# Fitting a helical minibinder to a DinB family protein

A tryptophan sits in a helix on one side of this binding site, close to a short loop of glycine, valine and aspartate. A longer loop completes the surface with leucine, valine, methionine and proline side chains. The target is a DinB family protein from an Acidimicrobiia bacterium, and its partner is a 74-residue minibinder. All structures and binding effects described here are predicted by computation, with no experimental measurement behind them.

Target sequence: MERPIRSKAVSERQNLAEFLDYQRATILLKTHGLDSTQAATRSVTPSTLTLAGIVKHLAWVEDHWFQWIFNGVDTIEPWASAPFDQDRDWEFNTARDDDIADTRILYEQACERSRRVYEGAGLDDLSVGMRDNEPFSMRWIMLHMIEETARHAGQADLLREAIDGETGQ

Starting binder sequence: SELLRDLRKAATAVYHAEDGEDLDDVLASLGIDDPRLRALFESEEFREYWALPKEERIKEIFRAFRRFVREALQ

A model of the two together, with the target as the first chain:
Amino acid sequence: MERPIRSKAVSERQNLAEFLDYQRATILLKTHGLDSTQAATRSVTPSTLTLAGIVKHLAWVEDHWFQWIFNGVDTIEPWASAPFDQDRDWEFNTARDDDIADTRILYEQACERSRRVYEGAGLDDLSVGMRDNEPFSMRWIMLHMIEETARHAGQADLLREAIDGETGQ
Amino acid sequence: SELLRDLRKAATAVYHAEDGEDLDDVLASLGIDDPRLRALFESEEFREYWALPKEERIKEIFRAFRRFVREALQ
């Protein structure tokens, strides 16, 4: 599986989009070729993280930041019915019940929805959603998504290695 | 798409507006085309929010924007 190129001498928008796509592709690479039992394995004791949990979580984070926060649009299923008020880690806790192939598709679709949002927005555009009475710029959101996806990719590296010995960043 | 584009322009302008700035002047500069969004700005509720100090104004107006999106995309 090849990851997209990170162009060097291009606009800020293109840099941000390509860096995010690179990390998204890394997440998908780290689950490639695993069955649902492997993807649901807590392979790095004492952590409860699983590869399936990370992918499902990142699918939610994509819709949360680009749909719910930036556009102010209520999220779709499975987030719309998720009992986050009763289980803050609902997506992590339920990932083991899903087919990993379906979870990968859920993430890919969320990423595509996100692309349509920021392709149509300026980097200085502000979100409808707020935290602490302060909105977020699209630039800030894209930087945050790169940061969060990359941190989870690092966690995925260790989880995958513990499952079948595959290494690489 | 035109609705969300107009809303983004409005959210940015509202956030940067200073206390005492005339709402009609702010709106005139934006070129808002969506009639539902214009109706929101013209509402008594929105004009009451506009009169608030900045911190309260931002809180109430952005809540109103979220409600508007929810209703409009229903």
């Amino acid at each position: 599986m090849e990851r997209p190129i990170r162009s060097k001498a291009v606009s800020e928008r293109q840099n941000l989009a390509e860096f995010l796509d690179y990390q998204r592709a890394t997440i998908l690479l780290k689950t490639h070729g695993l069955d649902s039992t492997q993807a649901a394995t807590r392979s790095v004791t004492p952590s409860t993280l699983t590869l399936a949990g990370i992918v499902k979580h990142l699918a939610w984070v994509e819709d949360h930041w680009f749909q719910w926060i930036f556009n102010g649009v209520d999220t779709i299923e499975p987030w719309a019915s998720a009992p986050f008020d009763q289980d803050r880690d609902w997506e992590f806790n339920t990932a083991r019940d899903d087919d990993i192939a379906d979870t990968r598709i859920l993430y890919e679709q969320a990423c595509e929805r996100s692309r349509r949002v920021y392709e149509g927005a300026g980097l200085d555009d502000l979100s409808v959603g707020m935290r602490d009475n302060e909105p977020f710029s699209m630039r800030w959101i894209m930087l945050h998504m790169i940061e969060e996806t990359a941190r989870h990719a690092g966690q995925a590296d260790l989880l995958r290695e513990a499952i079948d010995g595959e290494t690489g960043q | 798409s035109e609705l969300l584009r107009d809303l983004r322009k409005a959210a940015t302008a509202v956030y940067h507006a200073e206390d005492g700035e005339d709402l009609d002047d702010v709106l005139a500069s934006l070129g808002i085309d969506d009639p539902r969004l214009r109706a929101l700005f013209e509402s008594e509720e929105f004009r009451e929010y506009w009169a608030l100090p900045k911190e309260e104004r931002i809180k109430e107006i952005f809540r109103a924007f979220r409600r508007f999106v929810r209703e409009a995309l229903q």

The binder meets the target through its helices 1 and 5. Each round introduces mutations into the best design so far and is compared with that design.

## Round 1: R66V and V69Y

In helix 5, R66 lies against target W68 and hydrogen-bonds to its backbone, while V69 touches target G72 and V73. With both mutated, the design ranks far worse and has no reliable pose. Valine cannot supply arginine's hydrogen bond, and tyrosine may crowd the short loop, but the effects cannot be separated.

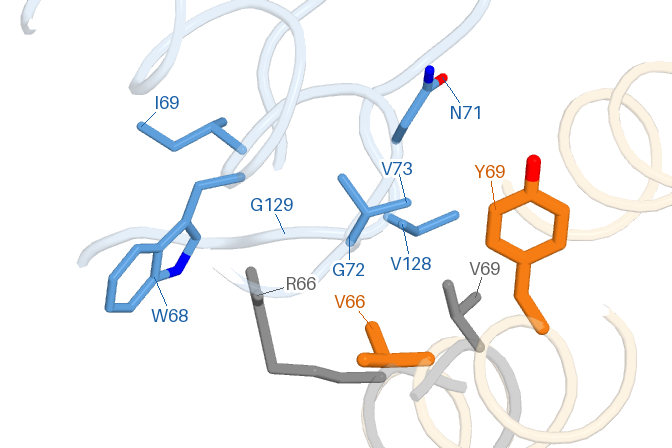
R66V and V69Y near target W68, G72 and V73, with old side chains gray, new ones orange and target residues blue. Each close-up shows one of several predicted models, with close polar atoms joined by dashes; the description keeps to bonds found in a majority of the models.

## Round 2: R66E

Here only the arginine bonded to target W68 changes. Computed binding goes down sharply. E66 rests on target V128 and leaves W68, although binder R70 gains a hydrogen bond to the backbone of target G72. Arginine's reach and ability to donate hydrogen bonds probably matter, since glutamate is shorter and normally an acceptor.

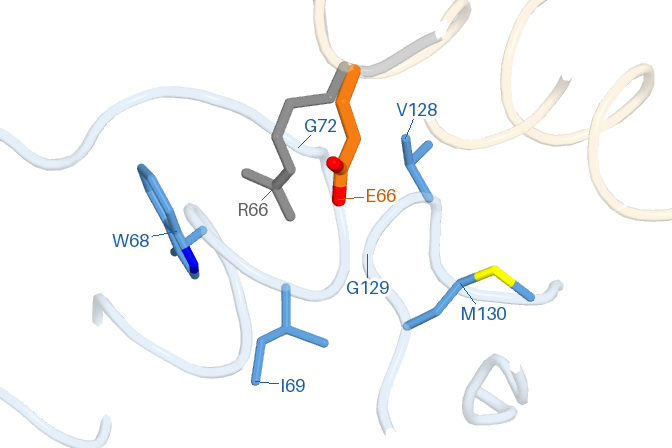
R66E with target W68 and V128.

## Round 3: Y15T and F62D

Y15, in helix 1, covers target L126 and P135, and F62, in helix 5, meets target V128, M130 and P135. The double mutant is a much poorer predicted binder. Its placement is uncertain, plausibly because small polar groups replace rings on a hydrophobic surface.

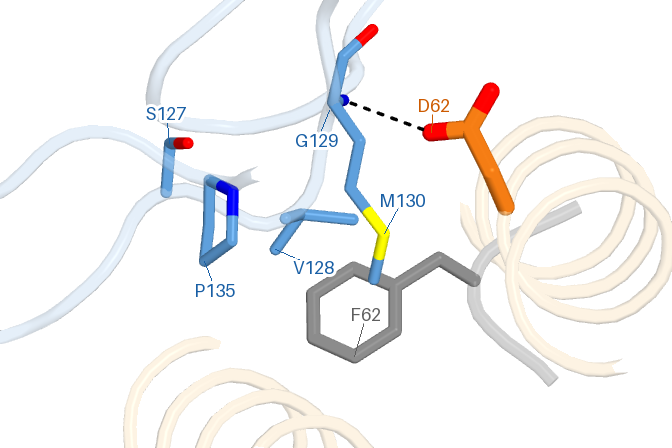
F62D with target V128, M130 and P135.

## Round 4: F62L and F65L

Leucine replaces both F62, on the target's hydrophobic patch, and F65, a helix 5 neighbor that only grazes target V128. The result is far inferior by the score, with no dependable pose. Both positions remain nonpolar, so ring size or shape may matter at one or both.

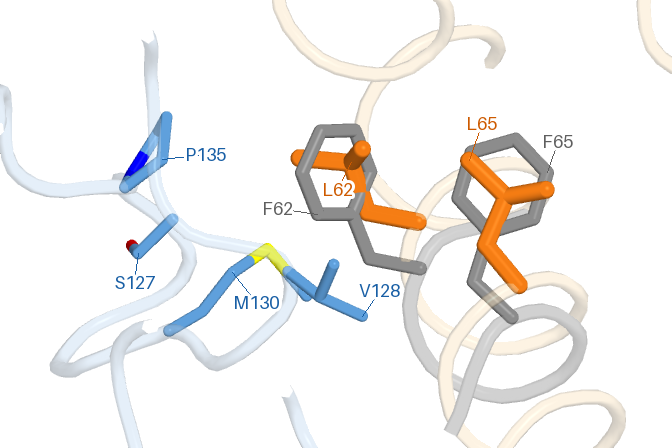
F62L and F65L with target V128, M130 and P135.

## Round 5: I58Y and R70A

In helix 5, I58 contacts target M130, and R70 forms a salt bridge with target D74. This pair of mutations ranks much worse, and the binder cannot be placed with confidence. Extra bulk at 58 or lost contact at 70 could be responsible.

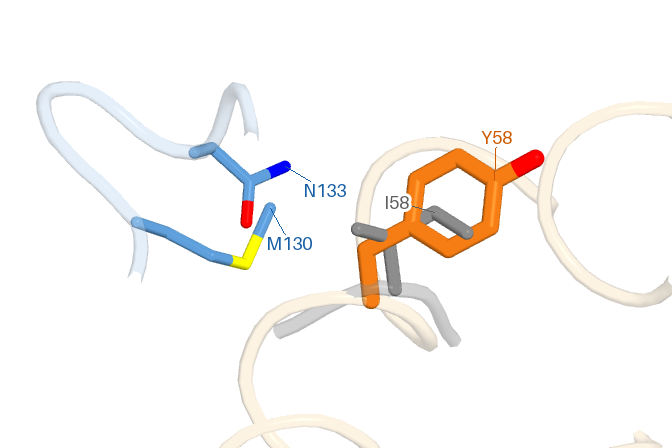
I58Y near target M130 and N133, with the variant laid onto the earlier design's pose.

## Round 6: L4F

L4, near the start of helix 1, rests against target N71. The mutant is predicted to bind far better and becomes the best design so far. F4 keeps that contact and also reaches target V73. The broader ring likely covers nonpolar surface that leucine leaves exposed.

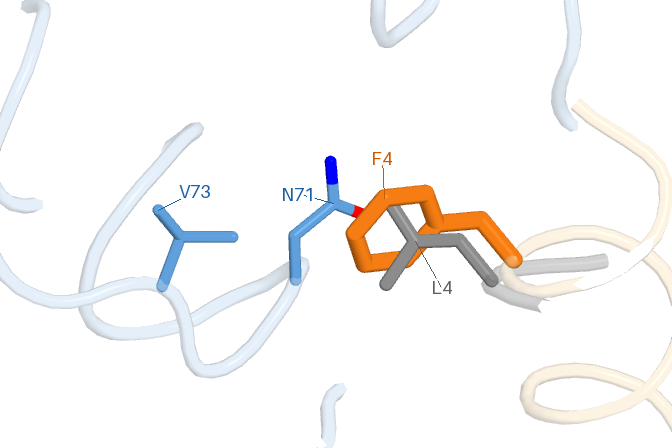
L4F with target N71 and V73.

## Round 7: F62Y

This mutation adds a hydroxyl to the ring that touches target V128, M130 and P135. Computed binding goes down steeply. Y62 retains V128 and M130 but loses P135, while binder K59 picks up target N133. The patch appears to suit a wholly nonpolar ring of phenylalanine's size.

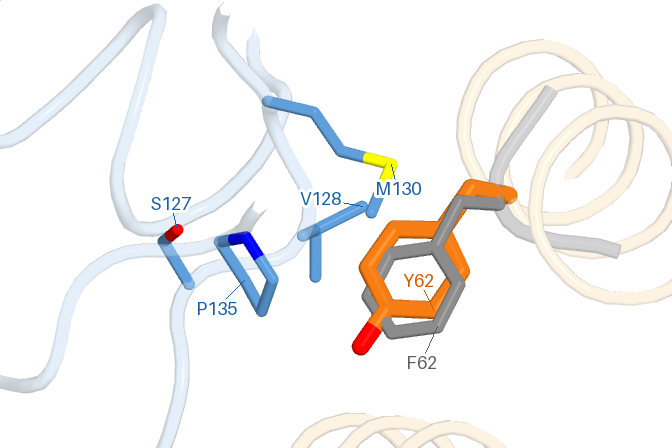
F62Y with target V128, M130 and P135.

## Round 8: F4T and I58H

F4 spans target N71 and V73, and I58 leans on target M130. Changing both gives a far poorer predicted binder with no trustworthy pose. Each mutation makes a hydrophobic contact residue more polar, and either could explain the decline.

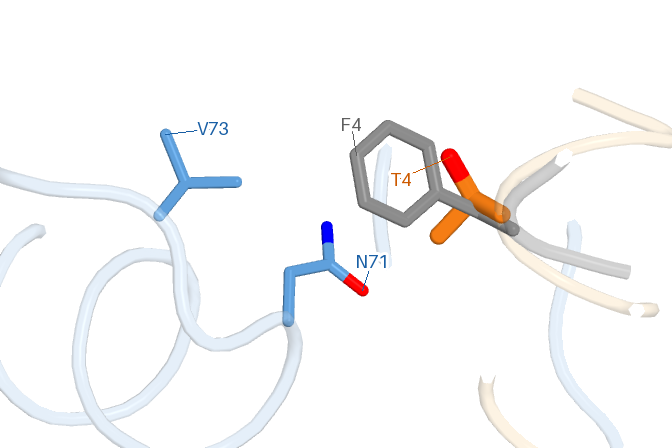
F4T with target N71 and V73.

## Round 9: L7K and Y15W

In helix 1, L7 sits against target V128, and Y15 against target L126 and P135. The variant ranks far worse, and its binding geometry is unresolved. Lysine may bring a charge into nonpolar surroundings, or tryptophan may be too large.

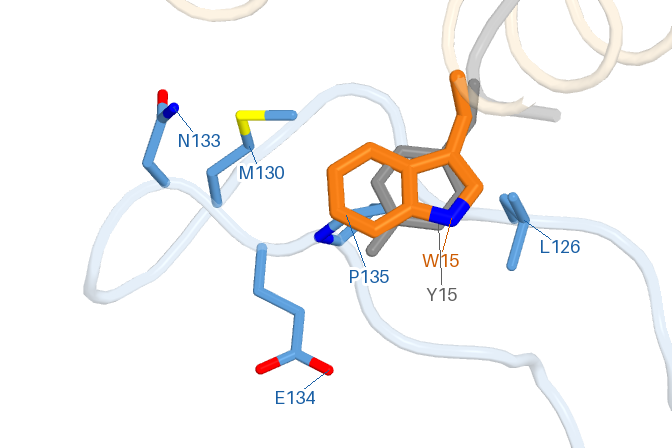
Y15W with target L126 and P135.

## Round 10: F65Y

F65 makes only glancing contact with target V128. The tyrosine version is inferior by the score. Y65 is just as peripheral, yet binder T12 loses its hydrogen bond to the backbone of target L126. A small shift in helix packing is possible, though the local contacts do not explain the result.

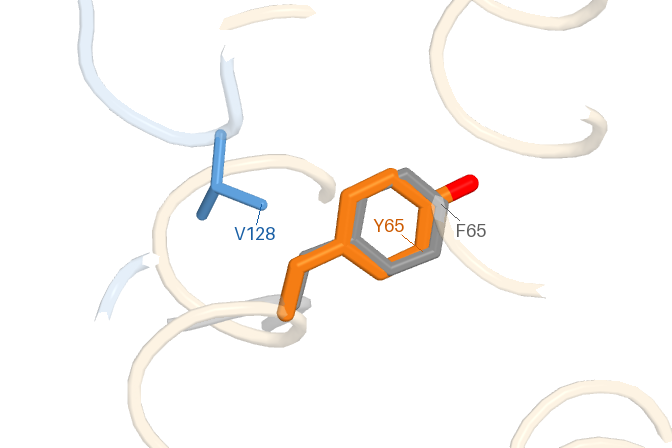
F65Y with target V128.

## Round 11: A11V and R66L

A11, in helix 1, just brushes target L126, while R66 holds target W68. The combination is predicted to bind worse. V11 settles against L126, but L66 trades W68 for target G72 and V128. Binder R70 still touches target D74, exchanging its salt bridge for a hydrogen bond to the G72 backbone. As in round 2, losing the W68 interaction is a plausible cost.

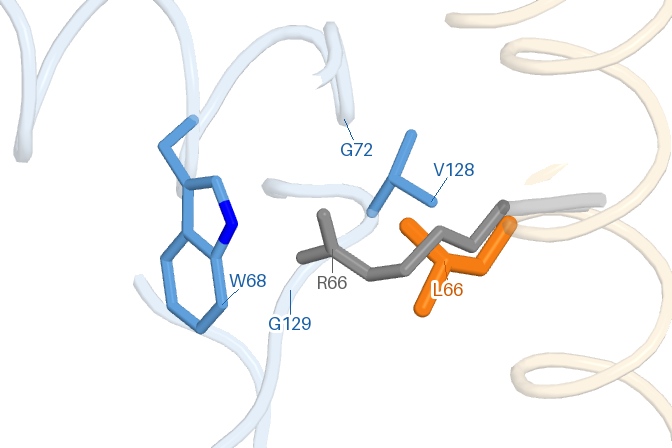
R66L with target W68, G72 and V128.

## Round 12: R8L and I58D

R8, in helix 1, touches target F70 and A121, hydrogen-bonds to the G120 backbone and forms a salt bridge with D125. Binder I58 adjoins target M130. With both replaced, the design ranks much worse and lacks a credible pose. Leucine's side chain offers no hydrogen bonds, and aspartate puts a charge beside methionine, so either may contribute.

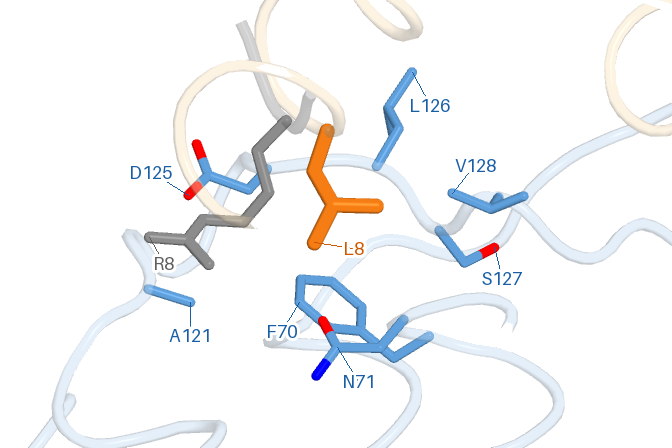
R8L near target F70, A121 and D125, with the variant laid onto the earlier design's pose.

## Round 13: L7F and R70H

L7 contacts target V128, and R70 pairs with target D74. These mutations make a far poorer predicted binder. F7 still meets V128 and H70 hydrogen-bonds to D74, but binder T12 loses its bond to target L126, and binder V69 leaves target G72. The larger residue at 7 may displace the helices, although neither mutation is tested alone.

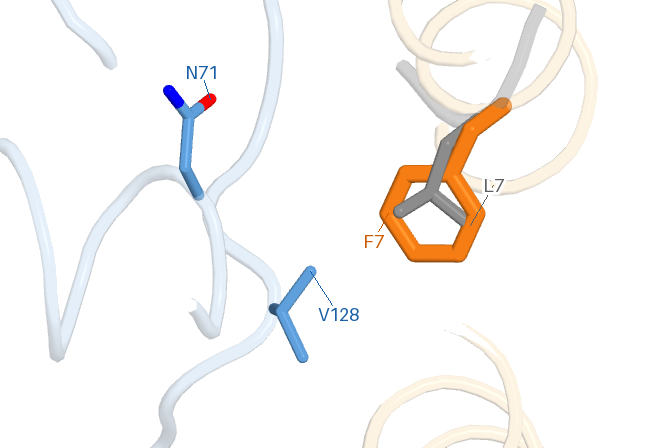
L7F with target N71 and V128.

## Round 14: R66Y and V69A

R66 engages target W68, and V69 fits against target G72 and V73. Computed binding goes down heavily, with no pose that can be trusted. Tyrosine may be unable to reproduce arginine's backbone bond, while alanine offers the short loop less surface.

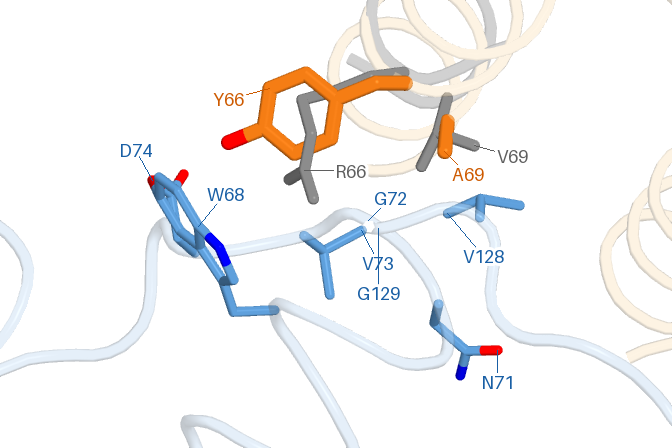
R66Y and V69A with target W68, G72 and V73.

## Round 15: F4S and L7K

F4 covers target N71 and V73, and L7, a helical turn away, covers target V128. The double mutant is far inferior by the score. Its position on the target is uncertain, perhaps because helix 1 loses much of its hydrophobic face.

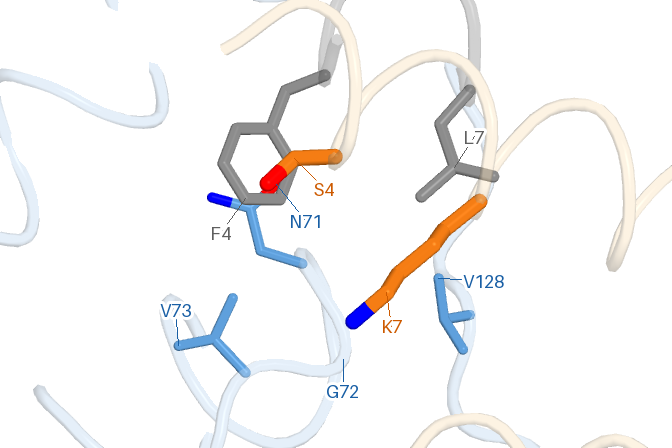
F4S and L7K with target N71, V73 and V128.

## Round 16: R8H and A11V

R8 ties helix 1 to target F70, G120, A121 and D125, while A11 scarcely reaches target L126. The variant ranks better and is now the best design so far.

H8 gives up the salt bridge and the G120 and A121 contacts but stays against F70 and D125, and it hydrogen-bonds to target N71 and the L126 backbone. V11 packs against L126, and binder K59 meets target N133. Histidine's compact polar ring and valine's added bulk may both help, but neither can be credited alone.

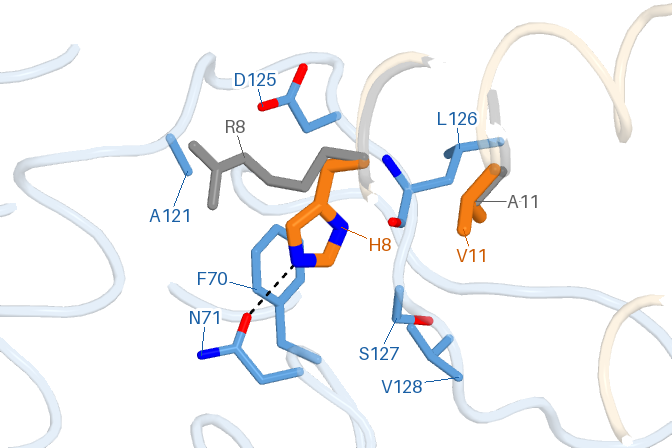
R8H and A11V with target F70, N71, D125 and L126.

## Round 17: F41L and R70Y

F41, in helix 3, has no lasting contact with the target, and R70 makes its salt bridge to target D74. The mutant is a better predicted binder, and both mutations are kept. L41 also lacks steady target contact, while Y70 lies against D74. The salt bridge thus seems dispensable, though the gain could come from tyrosine's packing or from an effect of L41 within the binder.

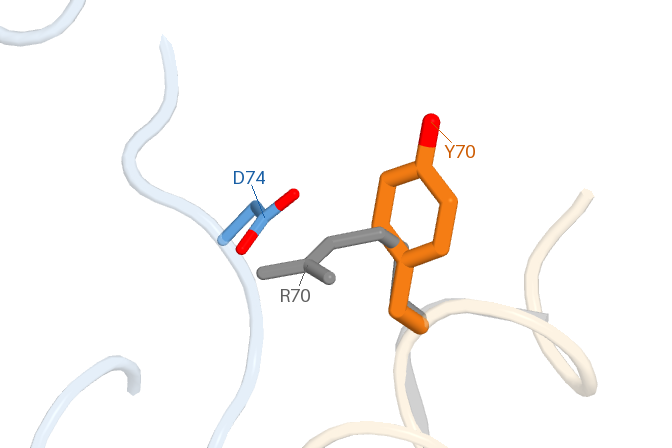
R70Y with target D74.

## The resulting design

The best design overall comes from round 17 and carries L4F, R8H, A11V, F41L and R70Y. It ranks far better than the start, and its interface is predicted with confidence.

Final binder sequence: SELFRDLHKAVTAVYHAEDGEDLDDVLASLGIDDPRLRALLESEEFREYWALPKEERIKEIFRAFRRFVYEALQ

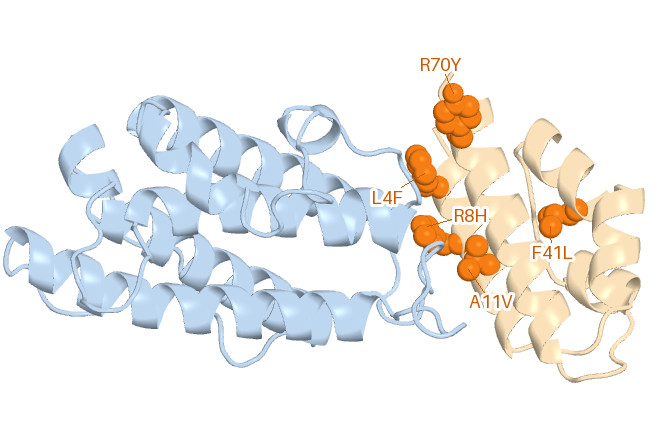
The whole final complex, with the target pale blue, the binder pale orange and side chains that differ from the start as orange spheres.

## What this target wants from a binder

The predictions favor closely fitted hydrophobic side chains supported by hydrogen bonds to the target's backbone. On helix 1, they favor phenylalanine at 4, across target N71 and V73, and leucine at 7, against target V128. Histidine at 8 and valine at 11 are favored as a pair, joining binder T12, Y15 and H16 around target L126.

On helix 5, the clearest preferences are phenylalanine at 62, on target V128, M130 and P135, and arginine at 66, bonded to target W68. Binder I58, V69 and L73 add nonpolar contacts, though the evidence for 58 and 69 comes from paired mutations and 73 is untested. Position 70 accepts tyrosine beside target D74, at least together with F41L.

The predictions argue against tyrosine at 62 or 65, against replacing R66 and, less directly, against small polar or charged residues at the hydrophobic contacts. They do not require a salt bridge to either D74 or D125 of the target.